# Substitutions in a minibinder against a Micrococcales recombinase

Target, a recombinase family protein from Micrococcales (possibly one domain): MDYTIGYARVSTSAQNTKVQEEQLLKAGCDEIISDPAVSGAKNHRSPKYRQLFKTVERKIEDGYNVTVLVPKLDRLGRSTKAVLEGLETLTRMGASFRALDGGLKYEAGNAHDELVITIFAALAQFERELITSRMSEGRAAKVEKGLKLGPRPKLNDRQVRAIREDYKDGVTDRKLADDWGVSRSTIHRVLGIYGYADKEPYVTTEAWEKAKKDADRKR

Starting binder, 88 residues: HSGGSITIPELMALLMEIAEALQEGELTPDEFLYDIERLRSALARVLANEEDSPERRLKIRVLRRVIRKAKAAHRAAIRRAEREARRQ

Predicted starting complex, target first:
């Protein structure tokens, strides 16, 4: 017997709440738990969030195949770590999970889905290591001081390094632009050639993200 | 240096590529084997080329866990392929 529990976590408006609830009803939830926009304390989760897990546990004990359905993946938590903790808890209980926005899904006991969750947990651990690295923090702080924050750049550290290595190996700037789906101008900036020899270095996605996070913390 | 140490961003790119492929659909046994070999190669680079550090230990722990789960998924893919073959 299948039982689907919808979980909506609203932050600001009654219209947003109604939209989320309608999405979940249309998707066929048997029950919907609506969690008002409440700051989750560092030490404590909201009563509605706890109610979700208690309901899952009770329905599993009653013999149901339980699926938790959310409109968006970020409803399980405000950070990647919190989302993964919620997924891990559902996994231990034997519940399935699905996000309507096409994010992660997890079917209980499915080896494919367990691998996907394990990979995203690994990515979260590595992201934390990058943030705590003194080189990443120093680079992000220097970027904030020396450059105003603009739009998010397209290329990350690895892509920039790969582009530079390929160029040293004789790959043309034209082929690099085609291969990476960016303009030749962007490639010239990454390489520091032609009109960019005297320009500021290319700011990677990681450097930009670090600078933004550091600026937010310094309010 | 080719085949030297591997950075956290390089590991994240590999893992993301594998995750994206998994989310597009089920992988065949051969596709899983290819991904497992890439993960094993990354682990071998860390073991051979990196000095002991908390970062090195994290890389090893993560890669071993992912490889273990990938092998479980590979076995499941083999079982699916065997069931399909019997249908013929």
């Amino acid at each position: 017997m299948d039982y689907t529990i919808g979980y909506a976590r609203v932050s600001t408006s009654a219209q947003n709440t109604k939209v989320q609830e309608e999405q979940l009803l249309k998707a066929g939830c048997d029950e919907i738990i609506s969690d008002p926009a409440v700051s989750g304390a560092k030490n404590h989760r909201s009563p509605k969030y706890r109610q979700l897990f208690k309901t899952v546990e009770r329905k599993i004990e009653d013999g149901y195949n339980v699926t938790v359905l959310v409109p968006k993946l970020d409803r399980l938590g405000r950070s990647t770590k919190a989302v993964l903790e919620g997924l891990e808890t559902l996994t231990r209980m034997g519940a399935s999970f699905r996000a309507l926005d096409g994010g992660l899904k997890y079917e209980a006991g499915n080896a494919h889905d367990e691998l996907v969750i394990t990979i995203f947990a690994a990515l979260a651990q590595f992201e934390r290591e990058l943030i705590t690295s003194r080189m990443s923090e120093g680079r992000a702080a220097k970027v904030e001081k020396g450059l105003k924050l603009g739009p998010r750049p397209k290329l990350n550290d690895r892509q920039v390094r790969a582009i530079r290595e390929d160029y040293k190996d004789g790959v043309t700037d034209r082929k690099l632009a085609d291969d990476w789906g960016v303009s030749r101008s962007t490639i010239h900036r990454v390489l520091g050639i032609y009109g960019y020899a005297d320009k500021e270095p290319y700011v990677t996605t990681e450097a930009w993200e670090k600078a933004k996070k550091d600026a937010d913390r310094k309010r | 240096h080719s085949g030297g140490s591997i950075t956290i961003p390089e590991l994240m790119a590999l893992l993301m590529e594998i995750a994206e492929a998994l989310q597009e659909g089920e992988l065949t046994p051969d596709e899983f084997l290819y991904d497992i070999e890439r993960l094993r190669s990354a682990l071998a680079r860390v073991l051979a080329n990196e000095e002991d550090s908390p970062e090195r230990r994290l890389k090893i722990r993560v890669l071993r866990r992912v490889i273990r789960k990938a092998k479980a998924a590979h076995r499941a893919a083999i079982r699916r392929a065997e069931r399909e073959a019997r249908r013929q």

The site is a largely hydrophobic helical stretch of the target, from Ala111 to Leu130, initially contacted by binder helices 1 and 3. Below, residues numbered above 100 are the target's, and the rest are the binder's. Every structure and binding outcome here comes from computation, and none from measurement. Each round modifies the incumbent, the best design so far, and is compared with it.

## Round 1: p.Met16Arg/p.Ala19Arg/p.Glu26Pro/p.Val62Trp

The modelled interface improves, and this variant becomes the incumbent. On helix 3, Trp62 keeps valine's contacts with target Ala122 and Phe126 and adds Ala121 and Gln125. On helix 1, Arg19 trades Phe120 for Ile119 and Leu123, while Arg16 retains Leu123. Loop residue Pro26 makes no steady contact. Broader coverage plausibly outweighs the lost Gln23–Phe120 and Arg65–Thr118 packing, although no substitution is isolated.

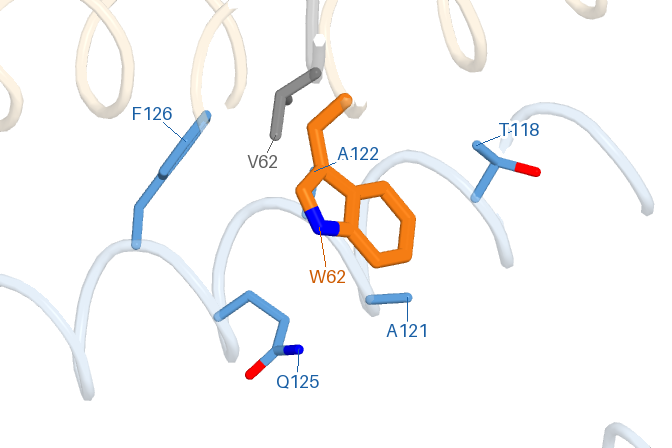
p.Val62Trp beside target Ala121, Ala122, Gln125 and Phe126, with the old side chain gray, the new one orange and target residues blue. Only one of the repeated predictions is pictured each time, with dashes for its possible hydrogen bonds; the text goes by what most predictions agree on, which may be fewer bonds.

## Round 2: p.Met12Arg/p.Ala70Thr/p.Ala73Ile

The modelled interface deteriorates sharply, with no reliable placement of the binder. In the incumbent, Met12 lies against target Leu123, Phe126 and Glu127, while Ala70 and Ala73 of helix 3 meet Leu115 and Ala111. Charge at the first position or branched bulk at the other two could disturb this fit.

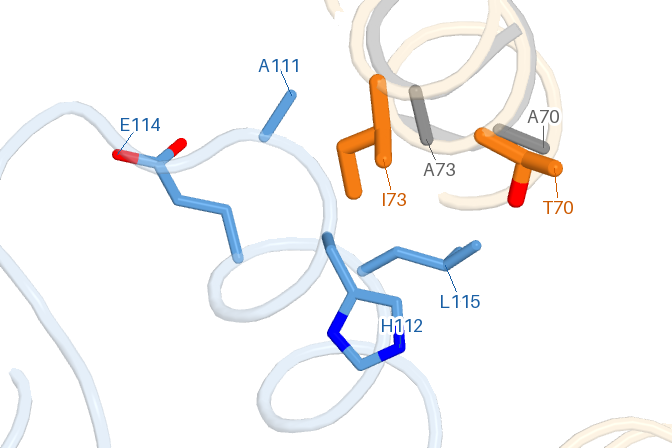
p.Ala70Thr/p.Ala73Ile overlaid on the earlier pose, near target Ala111 and Leu115.

## Round 3: p.Tyr34Glu/p.Glu51Pro/p.Trp62Ile

The modelled interface is essentially unchanged, so the incumbent stays. Positions 34 and 51 have no steady target contact before or after. Ile62 gives up Ala121 but retains Ala122, Gln125 and Phe126, and Arg65 regains Thr118. An aromatic ring at 62 therefore appears dispensable.

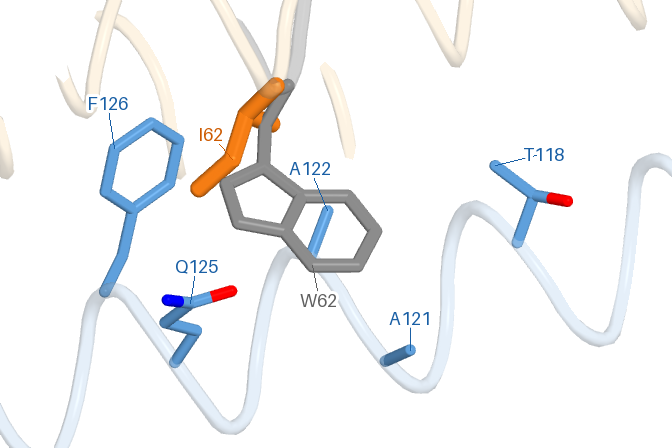
p.Trp62Ile beside target Ala121, Ala122, Gln125 and Phe126.

## Round 4: p.Leu58Asp/p.Trp62Lys/p.Ala73Val

A large deterioration of the modelled interface follows. Leu58 on helix 3 packs against target Phe126 and Glu129, whereas Asp58 loses that packing and brings a like charge near Glu129, a likely penalty. Lys62 gains a salt bridge to Glu129 and a hydrogen bond to Gln125, and Val73 adds Leu115, but these do not compensate. Helix 1 also loses its Pro9–Leu130 and Ile18–Ile119 contacts.

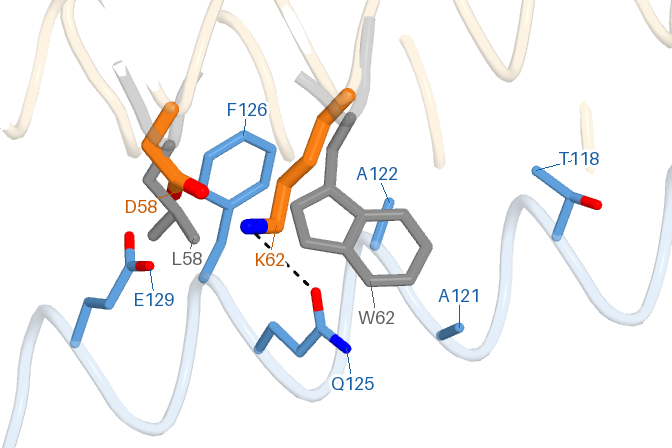
p.Leu58Asp/p.Trp62Lys beside target Gln125, Phe126 and Glu129.

## Round 5: p.Leu15Ile/p.Leu58Ile/p.Lys69His/p.Ala73Lys

The modelled interface deteriorates severely, and the binder's position becomes uncertain. The incumbent's Leu15, on helix 1, meets target Ile119, Leu123 and Phe126, and its Lys69 pairs with Glu114. Isoleucine branches nearer the backbone and may fit poorly at 15 or 58. Histidine is short and mostly neutral, and Lys73 adds bulk opposite Ala111. Any of these could contribute.

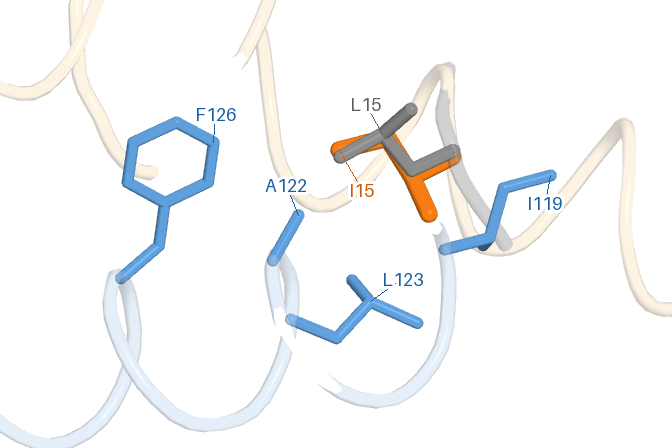
p.Leu15Ile overlaid on the earlier pose, near target Ile119, Leu123 and Phe126.

## Round 6: p.His1Asn/p.Gln23Met/p.Pro26Glu

These substitutions leave the modelled interface about level, and none is kept. Loop positions 1 and 26 remain without steady contacts. Gln23 only grazes target Gly103, and Met23 also brushes Gly102 and Val116, apparently too lightly to matter.

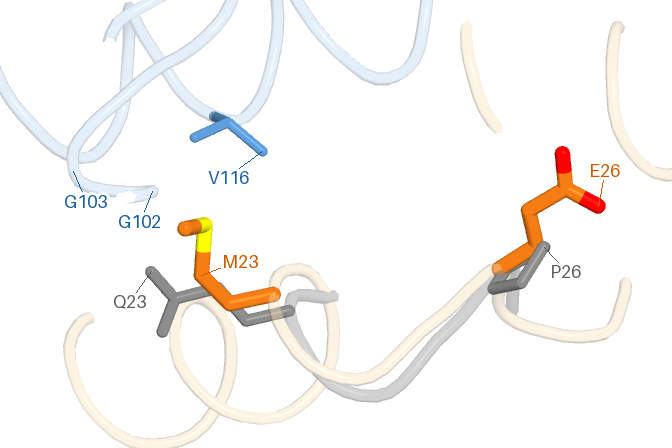
p.Gln23Met/p.Pro26Glu with target Gly102, Gly103 and Val116.

## Round 7: p.Leu15Val/p.Arg16Met/p.Trp62Phe/p.Ala72Met

Here the modelled interface deteriorates greatly. The shorter Val15 keeps target Ile119 and Leu123 but no longer reaches Phe126. Met16 retains Leu123, and position 72 still only skims Ala111. Phe62 has the same partners as the tolerated Ile62, which makes Val15 the likeliest cause.

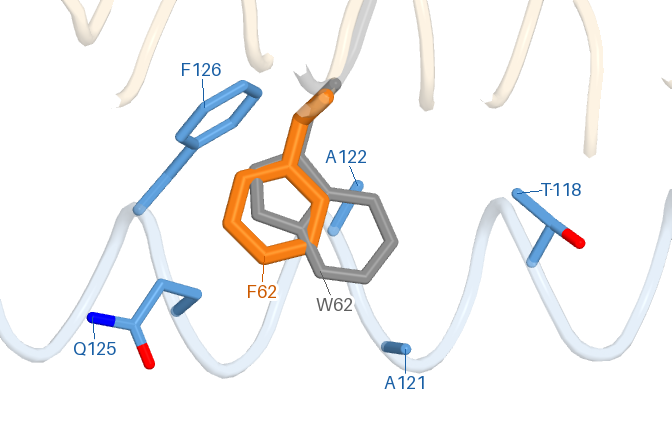
p.Trp62Phe beside target Ala122, Gln125 and Phe126.

## Round 8: p.Leu15Ile/p.Leu22Phe/p.Lys69Glu/p.Ala70Thr

The modelled interface deteriorates steeply, leaving no dependable pose. The incumbent's Leu22, on helix 1, packs against target Leu115 and Val116 and hydrogen-bonds to His112 through its backbone. Phenylalanine may crowd this spot, while Glu69 would face Glu114 with a like charge. Ile15 and Thr70 both recur from earlier unfavorable variants, so the cause is unresolved.

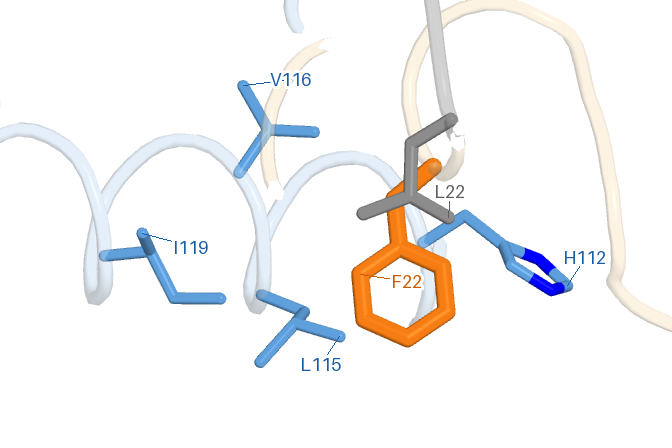
p.Leu22Phe overlaid on the earlier pose, near target His112, Leu115 and Val116.

## Round 9: p.Met12His/p.Phe32Tyr/p.Arg87Leu

The modelled interface improves, and all three substitutions are carried forward. Phe32 on helix 2 only grazes target Leu115; Tyr32 packs against it and hydrogen-bonds to His112, presumably through its added hydroxyl. Pro26 also gains His112. This reinforcement may explain the gain, since His12 keeps only Leu123 of methionine's partners, Leu15 loses Ile119, and Leu87 has no steady contact. Binder Glu55 also ceases to lie near the like-charged Glu129.

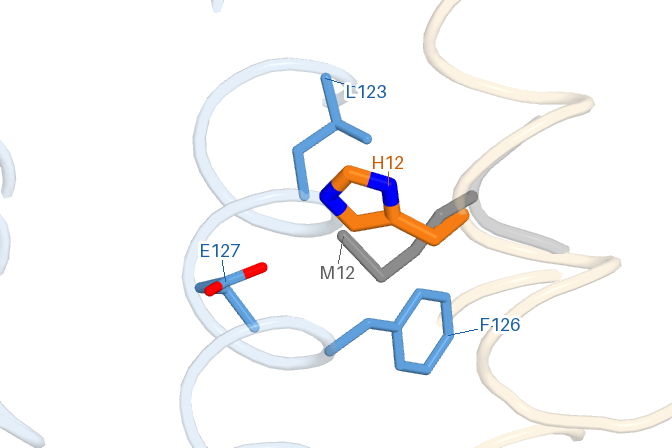
p.Met12His beside target Leu123, Phe126 and Glu127.

## Round 10: p.His1Asn/p.Pro9Glu/p.Leu11Met/p.Arg65Lys

An improvement in the modelled interface makes this variant the incumbent. Lys65 on helix 3 packs against target Thr118, which arginine only grazes. On helix 1, Glu9 and Met11 preserve contacts with Leu130 and Phe126, respectively, and Asn1 remains free. Replacing proline may favor the helix, but the contacts explain little of the gain.

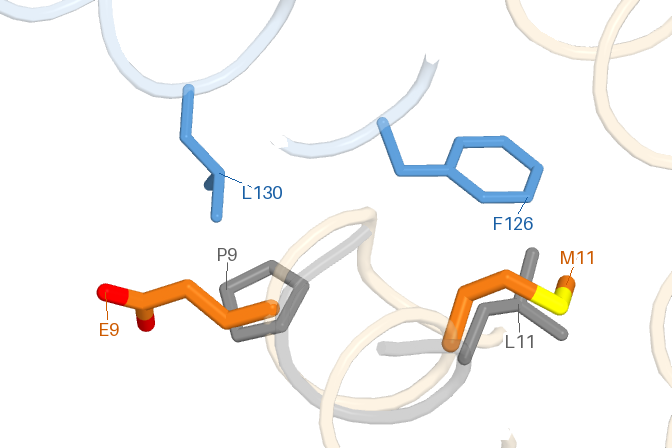
p.Pro9Glu/p.Leu11Met beside target Phe126 and Leu130.

## Round 11: p.Met11Glu/p.Leu22Met/p.Leu27His/p.Trp62Gln

The modelled interface deteriorates drastically, and no pose can be trusted. Glu11 and Gln62 replace two hydrophobic partners of target Phe126 with charged or polar groups, probably a poor match for its ring. Met22 and loop residue His27 simultaneously alter the region facing His112.

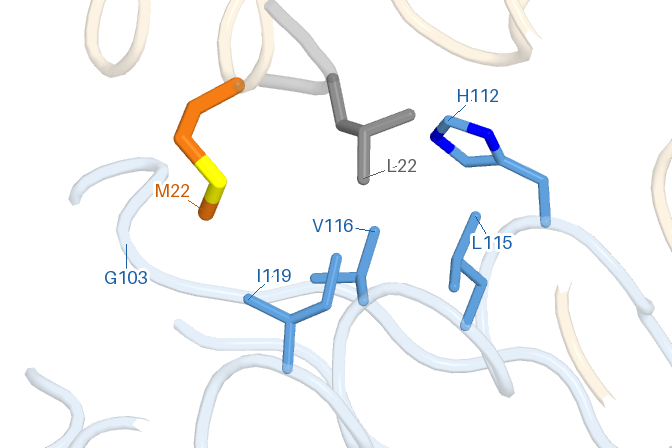
p.Leu22Met overlaid on the earlier pose, near target His112, Leu115 and Val116.

## Round 12: p.Arg19Leu/p.Gly25Arg/p.Leu27Ser/p.Trp62Tyr

With this set, the modelled interface deteriorates. Leu19 adds target Val116, but Tyr62 loses Ala121. In the loop, Arg25 loses glycine's faint contact with His112, while Ser27 keeps leucine's. Elsewhere, Val66 gains Thr118, and the Ile18–Ile119 and Pro26–His112 contacts disappear. Replacing the flexible glycine may reshape the loop.

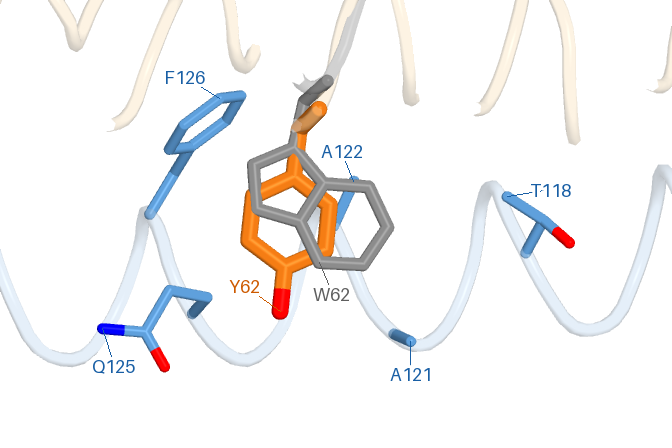
p.Trp62Tyr beside target Ala121, Ala122, Gln125 and Phe126.

## Round 13: p.Glu9Asp/p.Leu22Met/p.Leu27Arg/p.Ala70Arg

The deterioration of the modelled interface is large, and the binder lacks a credible pose. Arg70 introduces a long, charged side chain where alanine meets target Leu115, and Met22 changes another partner of that leucine. Crowding there is plausible, although the shorter Asp9 near Leu130 and Arg27 near His112 may contribute.

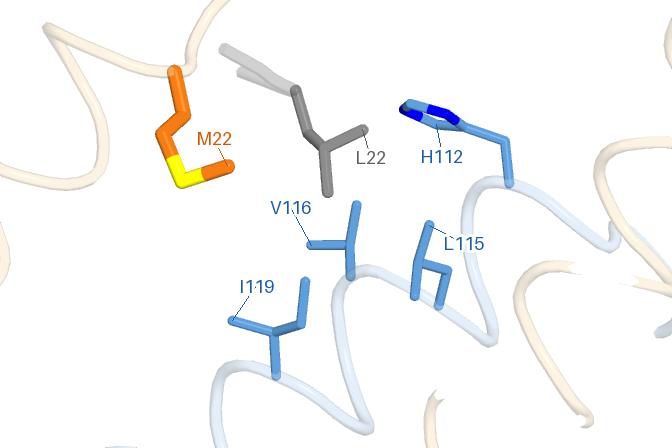
p.Leu22Met overlaid on the earlier pose, near target His112, Leu115, Val116 and Ile119.

## Round 14: p.Arg16Leu/p.Arg19Tyr/p.Lys65Arg/p.Lys69Asn

The modelled interface deteriorates, and the incumbent stands. Leu16 packs more fully against target Leu123, and Tyr19 adds Val116 and Phe120. However, Arg65 only brushes Thr118, and Asn69 forfeits the Glu114 salt bridge while hydrogen-bonding to Thr118. The losses on helix 3 seem to outweigh the added packing on helix 1.

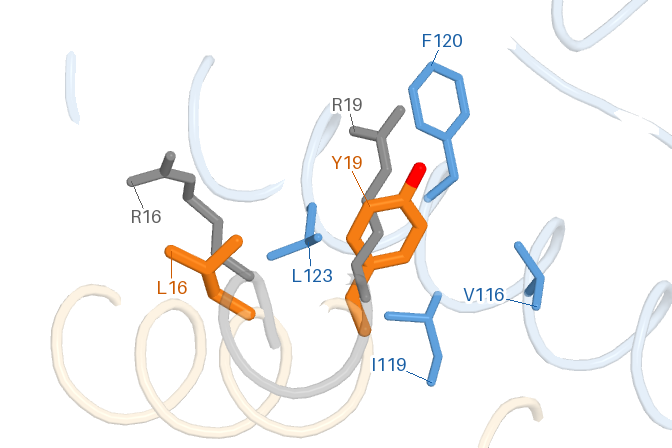
p.Arg16Leu/p.Arg19Tyr beside target Val116, Ile119, Phe120 and Leu123.

## Round 15: p.Ile18Arg/p.Leu27Val/p.Lys69Gln/p.Ala70Leu

The modelled interface deteriorates heavily, with no convincing placement. Arg18 puts charge where helix 1 meets target Ile119, Gln69 cannot form a salt bridge with Glu114, and Leu70 may crowd Leu115. Val27 replaces a residue with only marginal contact. Their effects cannot be separated.

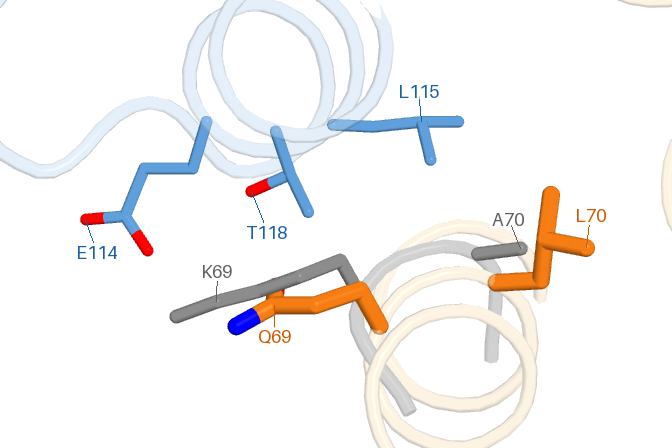
p.Lys69Gln/p.Ala70Leu overlaid on the earlier pose, near target Glu114, Leu115 and Thr118.

## Final design and target preferences

The best design combines the substitutions of rounds 1, 9 and 10: NSGGSITIEEMHALLREIREALQEGPLTPDEYLYDIERLRSALARVLANEEDSPERRLKIRWLRKVIRKAKAAHRAAIRRAEREARLQ

Its interface is predicted with confidence and is greatly improved over the start. In this model, His12 contacts target Leu123, Phe126, Glu127 and Leu130.

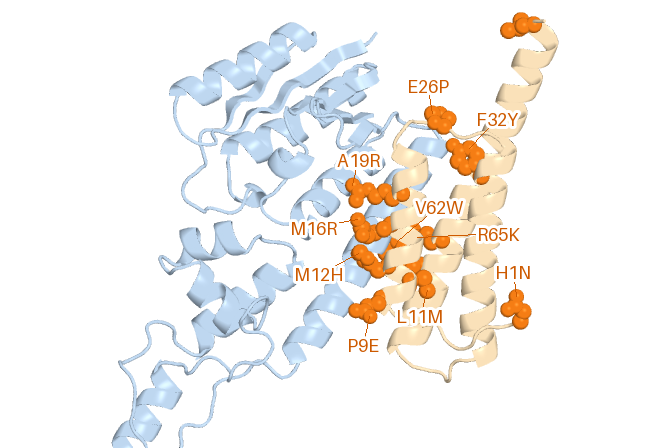
The final complex, with the target pale blue, the binder pale orange and side chains that differ from the start as orange spheres.

The predictions favor hydrophobic cover for target Phe126 from binder Ile8, Met11, Leu15, Leu58 and position 62, where tryptophan is retained and isoleucine appears tolerated. Ile18 and Arg19 cover Ile119. Toward the other end of the site, they favor Leu22 and Tyr32 for packing on Leu115 and hydrogen bonding to His112, Lys65 against Thr118, Lys69 paired with Glu114, and small alanines at 70 and 73.

The predictions disfavor variants with branching near the backbone at 15, replacement of Leu22, bulk at 70 or 73, charge at 11 or 18, an acid at 58, or loss of lysine at 69. Because substitutions always occur in groups, these preferences remain inferences about individual positions.